How does a small protein grip a surface crowded with negative charge? This helical site on a DUF2383 domain-containing protein from Caldimonas brevitalea mixes many carboxylates with a few leucines and basic residues. Water already solvates charged groups well, so a binder must compensate for the water it displaces.

Target: MQLNQVRERFEQIELCIDDAALACRSSGYAPQEVKEYVGELDRRSDQLKHAMQQAQDPATIREYLDSLDQVGERVMEACRNARHVDPQLRTAIQEARLEIAALKRALH

Starting minibinder, 71 residues: MERAIIRLAIEWAERHYGERYARFIAEVLGRNPDITPEEVADLILRNFPNDRDGRRLARRIRYEARRARRR

Co-folded model of the target and the binder:
């Protein structure tokens, strides 16, 4: 990673996604749609990690962050539509989206 | 401090990721008592390369090691 702050911010995003995945697995009633979007978060975060390791420019990294947040938004929508959602899952996604916004600002 | 992080990682793995990860970390620590948390994380990634749980556990171990050093 070129910038220590950028690397730390991204690690926070990854850890939030990890928490969401654990909450999703621990909840016996997480909807399939939510499970699928959390899986997409994993895939897109992996893509962003590779882009950062390849020293892509900040504009490209911001595009990956936008793409990741779009899935985060869909998870939040799916959570609002679900009958029961583990509060830990909702919190983890909300925190991930806050960290994404913070990283986008740091890249500005 | 580093050994305490690795022992907590064994407990976390057993609770959330399964006995195979906990046993692996315990065996690695037994073979090399001076192993660092970062080396443990690397070995997890090497020995479980296609497993998302392995990647999550390695990430957590590195994070806890970094936090501990800031203190």
């Amino acid at each position: 990673m070129q910038l220590n702050q950028v690397r730390e911010r991204f690690e926070q995003i990854e850890l939030c996604i990890d928490d969401a995945a654990l909450a999703c697995r621990s909840s016996g009633y997480a909807p399939q749609e939510v499970k699928e979007y959390v899986g997409e978060l994993d895939r897109r975060s992996d893509q962003l990690k590779h882009a950062m390791q390849q020293a892509q420019d900040p504009a490209t990294i911001r595009e990956y962050l936008d793409s990741l947040d779009q899935v985060g938004e869909r998870v939040m929508e799916a959570c609002r539509n679900a009958r029961h959602v583990d509060p830990q899952l909702r919190t983890a996604i909300q925190e991930a989206r806050l960290e994404i916004a913070a990283l986008k600002r740091a890249l500005h | 401090m580093e050994r305490a992080i690795i022992r907590l990682a064994i407990e976390w793995a057993e609770r959330h990721y399964g006995e195979r990860y906990a046993r692996f970390i315990a065996e690695v620590l037994g073979r090399n008592p001076d192993i660092t948390p970062e080396e443990v994380a690397d070995l997890i990634l090497r020995n479980f390369p296609n497993d998302r749980d392995g990647r999550r556990l390695a990430r957590r171990i590195r994070y806890e090691a970094r936090r501990a050093r800031r203190r």

All structures and outcomes here are computed predictions, untested by experiment. Each variant is compared with the parent sequence, the best design so far.

The binder's Arg52, in helix 4, forms salt bridges with target Asp42 and Asp46. Is the effect of Arg52 to Glu on affinity positive, negative, or null? Negative, by prediction, so the parent sequence stays. Glu52 lies near Asp42, probably turning attraction into repulsion.

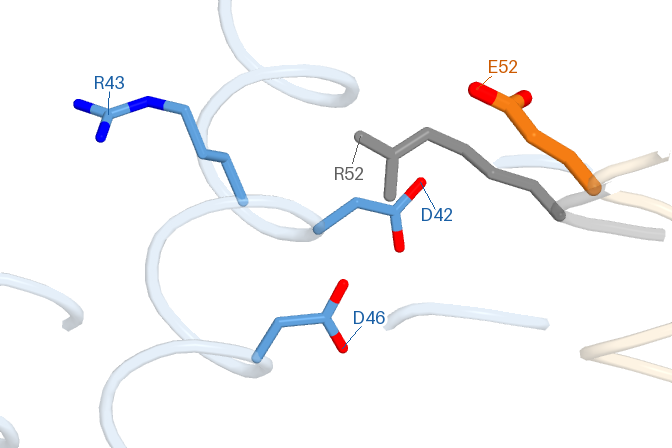
Arg52 to Glu near target Asp42 and Asp46, with the old side chain gray, the new one orange and target residues blue. Dashes in these pictures mark polar contacts in a single prediction; a bond that most other predictions lack is treated as absent in the text.

Would Ala4 to Glu, Arg52 to Lys and Arg55 to Glu be a step backward? Ala4 has no lasting target contact, Arg52 bridges those aspartates, and Arg55 grazes target Asp46. No, the prediction is a step forward, and this becomes the parent sequence. Glu4 finds no partner, while Lys52 rests against Asp42 and pairs with Asp46. Glu55 pairs with target Lys49 but sits near target Glu14 and Asp46. No single replacement can take the credit.

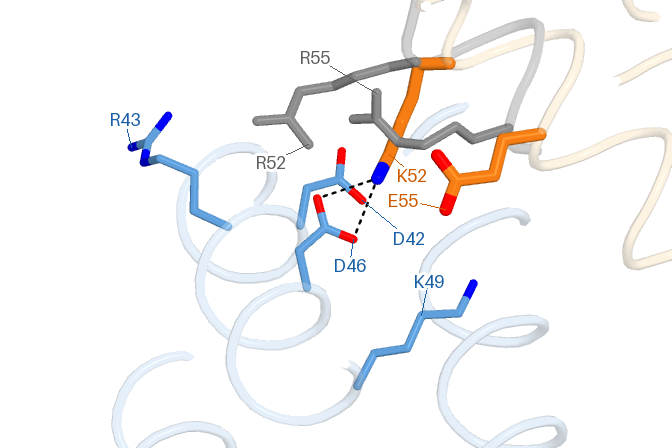
Arg52 to Lys and Arg55 to Glu near target Asp42, Asp46 and Lys49.

Binder Glu55 pairs with Lys49, and Arg62 brushes target Glu11. Arg59 lies across target Glu11, Glu14 and Leu15, bridging Glu14 and Asp18. Do Glu55 to Leu, Arg59 to Phe and Arg62 to Met weaken binding? Yes, predicted binding falls sharply, and the variant is dropped. No reliable complex emerges, perhaps because hydrophobic side chains cannot replace the salt bridges.

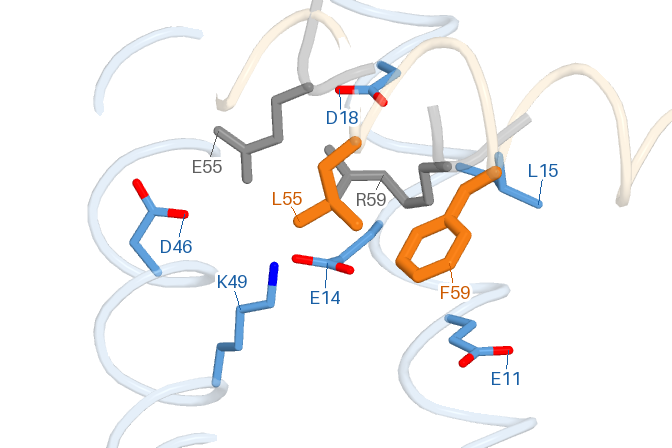
Arg59 to Phe and Glu55 to Leu near target Glu14, Asp18 and Lys49.

His16, in binder helix 1, touches target Leu22 and makes a backbone hydrogen bond with target Arg25. Would His16 to Phe make the binder better? Probably not; it looks worse, so histidine stays. The hydrogen bond survives but the leucine contact goes, suggesting that fit matters more here than hydrophobicity.

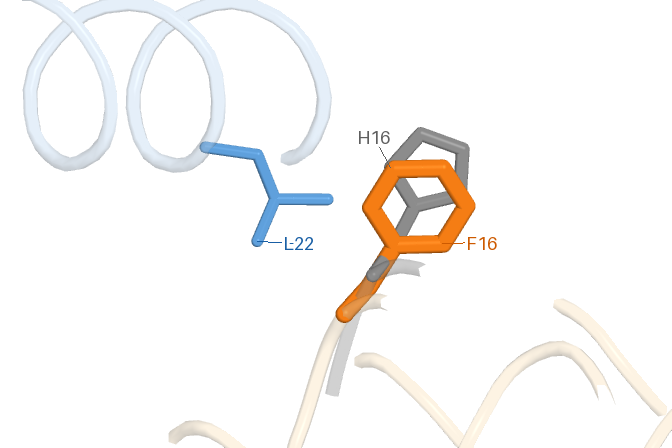
His16 to Phe beside target Leu22.

Binder Lys52 leans on Asp42 and pairs with Asp46. Is Lys52 to Asn worth it? Probably not; binding is predicted to fall steeply, and lysine is retained. Asn52 makes no lasting contact, and binder Glu55 parts from Lys49 and Glu14. A short, neutral amide seems to lack the necessary reach and charge.

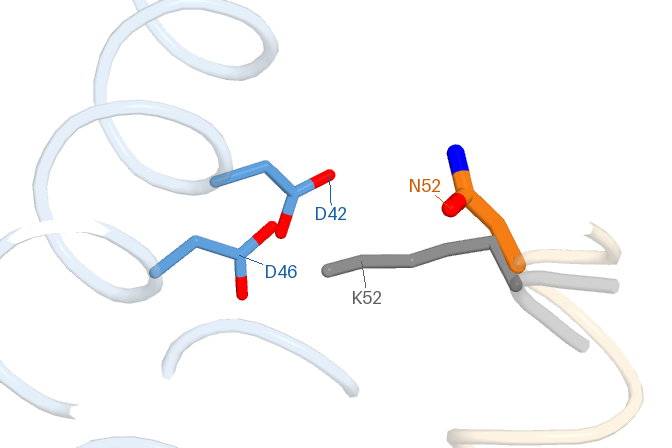
Lys52 to Asn near target Asp42 and Asp46.

Binder Arg56 bridges target Asp18 and Asp42, Arg59 bridges Glu14 and Asp18, and Arg70 currently has no stable partner. Is the effect of Arg56 to Lys, Arg59 to Val and Arg70 to Glu positive, negative, or null? Strongly negative in the model, so none is kept. The binder cannot be placed reliably, possibly because the pairing around Asp18 is disrupted.

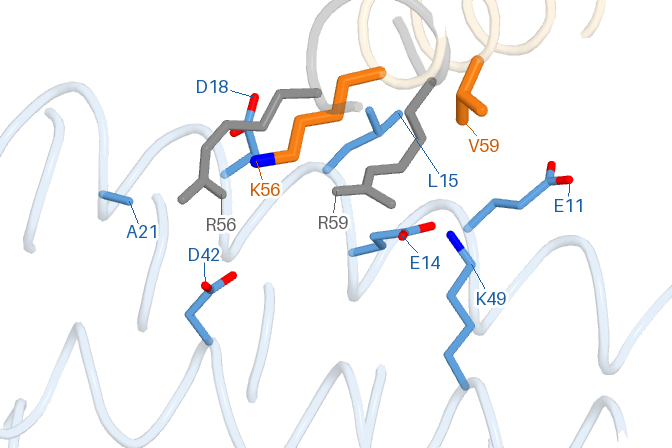
Arg59 to Val and Arg56 to Lys near target Glu14, Asp18 and Asp42.

Would Arg59 to Tyr alone, replacing the binder's bridge between Glu14 and Asp18, be a step backward? Yes, predicted binding worsens greatly, and arginine stays. The bound arrangement is uncertain, but a neutral phenol is presumably a poor substitute for a cation between carboxylates.

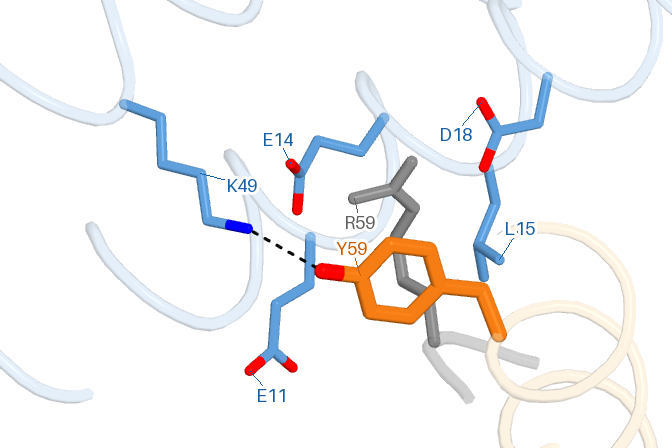
Arg59 to Tyr near target Glu14, Leu15 and Asp18.

The binder's loop residue Tyr17 touches Leu22, Arg66 pairs with target Glu11, and Arg70 remains unengaged. Do Tyr17 to Ala, Arg66 to Gly and Arg70 to Ala weaken binding? Yes, in the prediction they do, and the parent sequence stands. None of the new residues holds the target, and Glu55 again leaves Lys49 and Glu14. Lost contacts or glycine's tendency to loosen helices could be responsible.

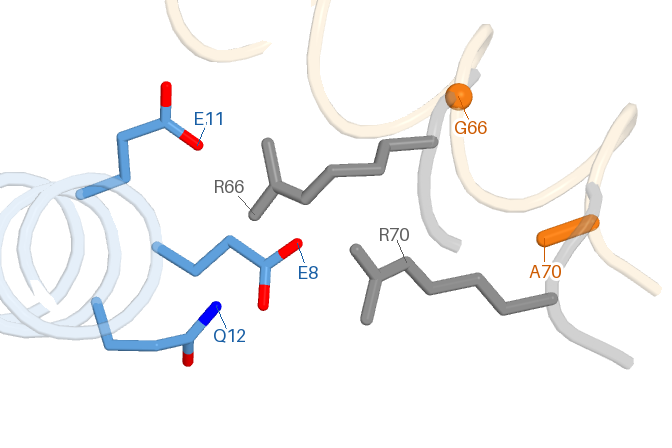
Arg66 to Gly and Arg70 to Ala near target Glu8, Glu11 and Gln12.

Would Tyr17 to Met, replacing the ring that rests on target Leu22, make the binder better? Probably, yes: predicted binding improves, giving a new parent sequence. Met17 only grazes target Arg25, but binder Trp12 and Arg56 now settle against Leu22. The benefit may be indirect, with flexible methionine letting other side chains close in.

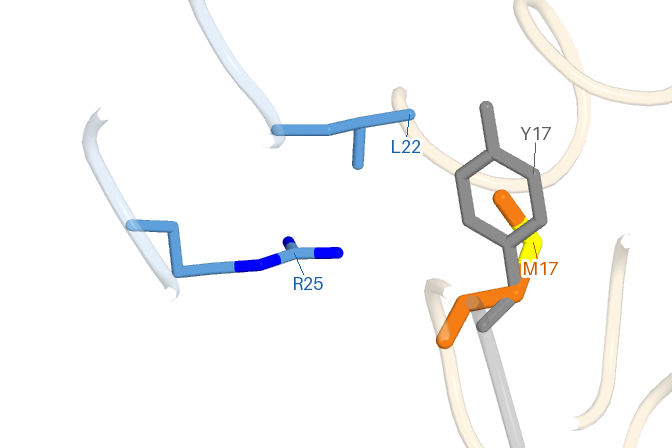
Tyr17 to Met near target Leu22 and Arg25.

Binder Lys52 pairs with Asp46, Arg56 with Asp18 and Asp42, and Arg66 with Glu11. Are Lys52 to Arg, Arg56 to Tyr and Arg66 to Tyr worth it? Probably not; binding is predicted to plunge, and the variant is discarded. No trustworthy complex is found. Since arginine at 52 made salt bridges in the starting design, the tyrosines are the likelier cause.

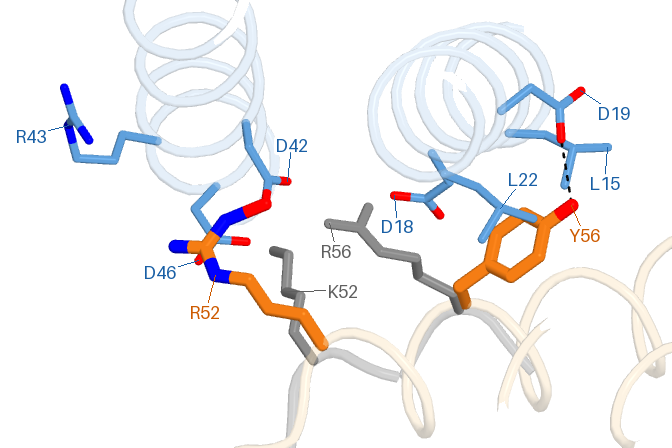
Arg56 to Tyr and Lys52 to Arg near target Asp18, Asp42 and Asp46.

Binder Arg59 both covers Leu15 and bridges Glu14 and Asp18. Is the effect of Arg59 to Met on affinity positive, negative, or null? The computed effect is strongly negative, so arginine remains. The variant has no dependable placement, suggesting that a long, flexible chain is insufficient without the charged tip.

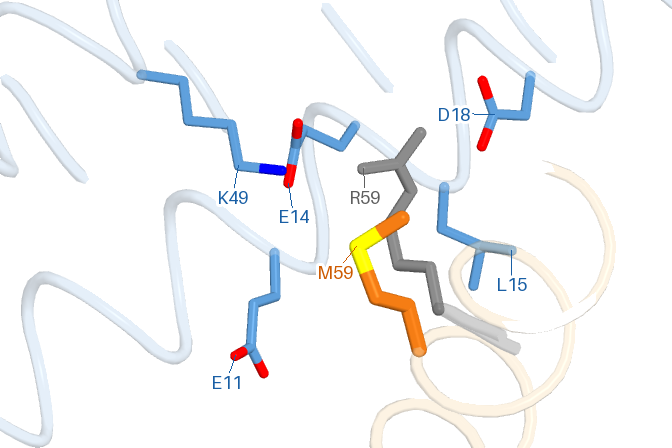
Arg59 to Met near target Glu14, Leu15 and Asp18.

Binder Arg60 touches Leu15 and pairs with target Asp19, while Arg56 holds Asp18 and Asp42, and Arg66 holds Glu11. Would Arg56 to Ile, Arg60 to Tyr and Arg66 to Phe be a step backward? Yes, a large one by prediction, and none is carried forward. New contacts cannot be assigned, though removing so much positive charge plausibly undermines attraction to this site.

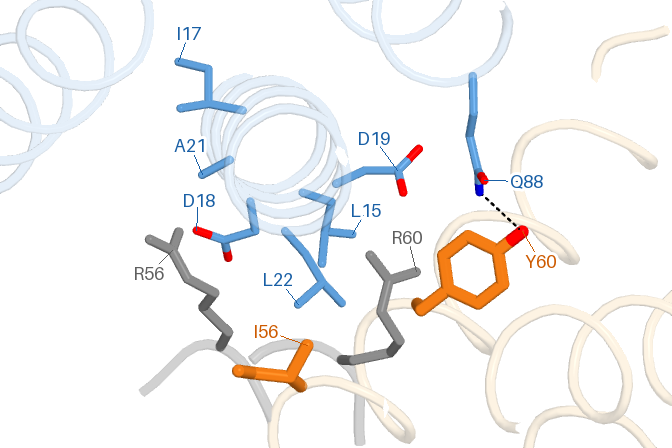
Arg56 to Ile and Arg60 to Tyr near target Leu15, Asp18 and Asp19.

With Met17 in the parent sequence, Arg59 still spans target Glu14 and Asp18. Does Arg59 to Tyr weaken binding in this background? Yes, modelled binding drops sharply, and the replacement is rejected. Again no convincing complex forms, so Met17 apparently cannot compensate.

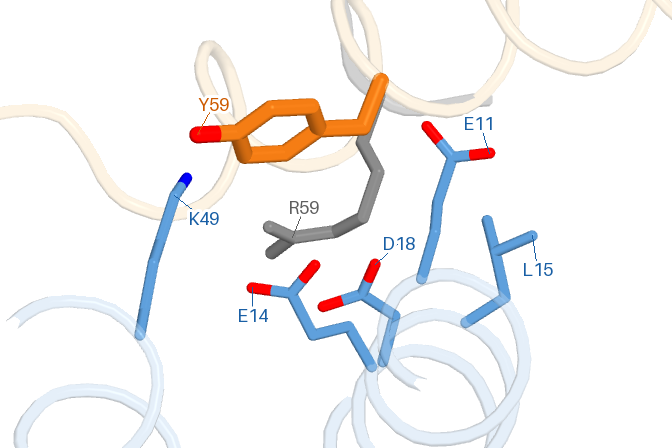
Arg59 to Tyr, laid onto the earlier design's pose, near target Glu14 and Asp18.

Binder Tyr63 rests on target Leu15. Would Tyr63 to Ile make the binder better? Probably not; predicted binding looks about unchanged, and tyrosine stays. Ile63 touches both Leu15 and Glu11, while Arg59 stops leaning on them. Binder Arg67 gains a hydrogen bond to target Gln12, but Arg66 approaches the target's like-charged Arg7. Gains and losses may cancel.

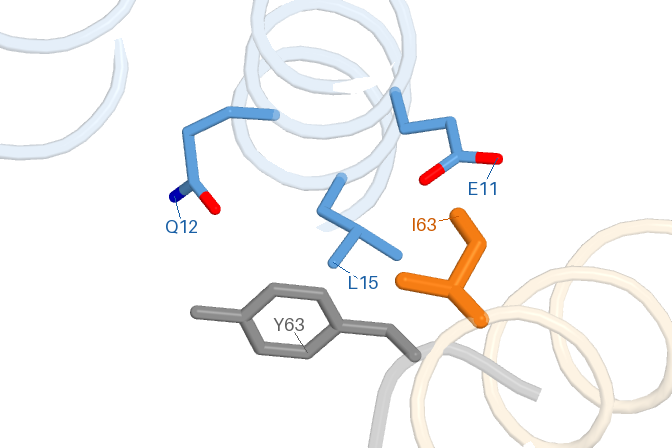
Tyr63 to Ile near target Glu11, Gln12 and Leu15.

Binder Arg56 lies against Asp18 and Leu22 while bridging Asp18 and Asp42. Is Arg56 to Lys worth it? Probably not; binding is predicted to fall a long way, so arginine is kept. Lys56 preserves both salt bridges but loses Leu22, and Lys52 trades packing against Asp42 for a salt bridge. Arginine's broad, flat guanidinium may fit better, although these contacts hardly explain so large a loss.

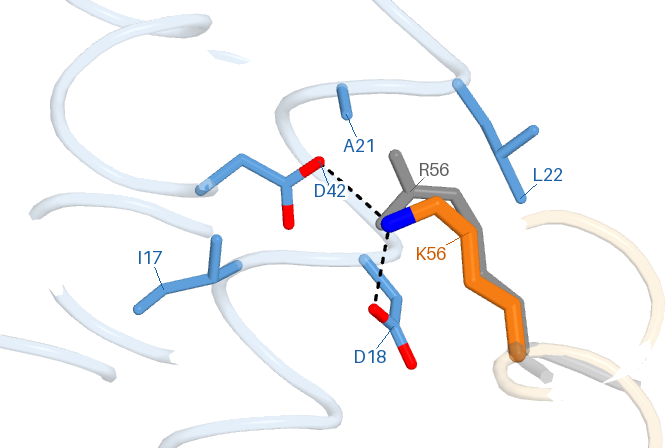
Arg56 to Lys near target Asp18, Leu22 and Asp42.

Binder Asp53 pairs with target Arg25, Arg56 bridges Asp18 and Asp42, and Tyr63 covers Leu15. Is the effect of Asp53 to Ile, Arg56 to Leu and Tyr63 to Gln positive, negative, or null? It is predicted to be strongly negative, leaving the parent sequence in place. The binder's position is unresolved; lost charge pairing is a likely cause, but the replacements cannot be separated.

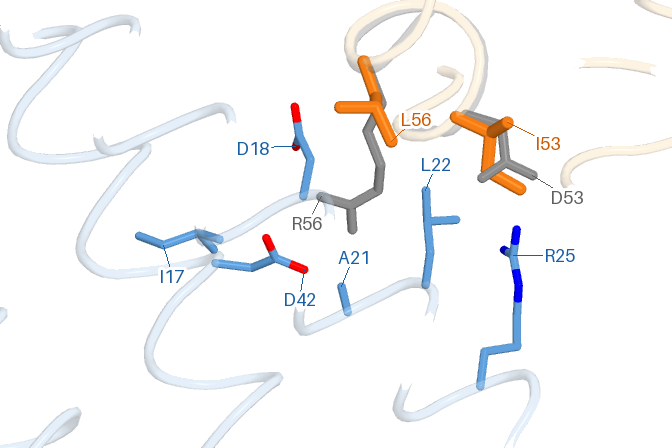
Arg56 to Leu and Asp53 to Ile, laid onto the earlier design's pose, near target Asp18, Arg25 and Asp42.

The best design overall carries Ala4 to Glu, Tyr17 to Met, Arg52 to Lys and Arg55 to Glu. It is predicted to bind far better than the start, with a confidently modelled interface.

Final sequence: MEREIIRLAIEWAERHMGERYARFIAEVLGRNPDITPEEVADLILRNFPNDKDGERLARRIRYEARRARRR

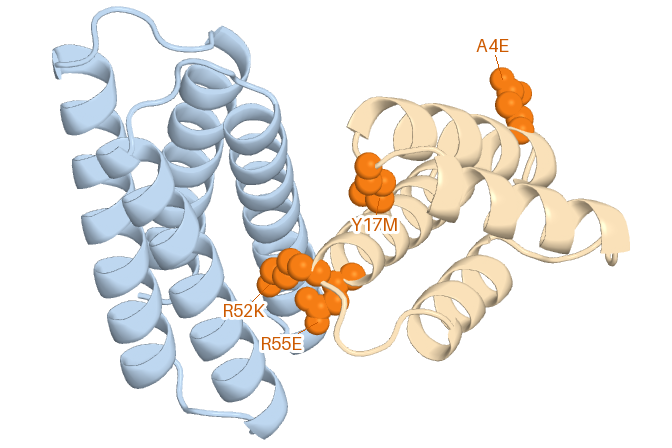
The final complex, with the target pale blue, the binder pale orange and side chains that differ from the start as orange spheres.

What does this target want from a binder? The predictions favor a helix that lays long, positive side chains along the target's acids. Arginine is preferred at 56, facing Asp18, Asp42 and Leu22, and at 59, facing Glu14 and Asp18, while position 52 suits lysine or arginine reaching Asp46. Binder Asp53, Arg60, Arg66 and, less consistently, Arg70 add salt bridges whose individual worth is untested.

Around the target's leucines, the predictions favor close packing: binder Trp12 and His16 against Leu22, helped by methionine at 17, and tyrosine or isoleucine at 63 against Leu15. They argue against phenylalanine at 16, an acid or short amide at 52, uncharged side chains at 59, and even charge-preserving lysine at 56.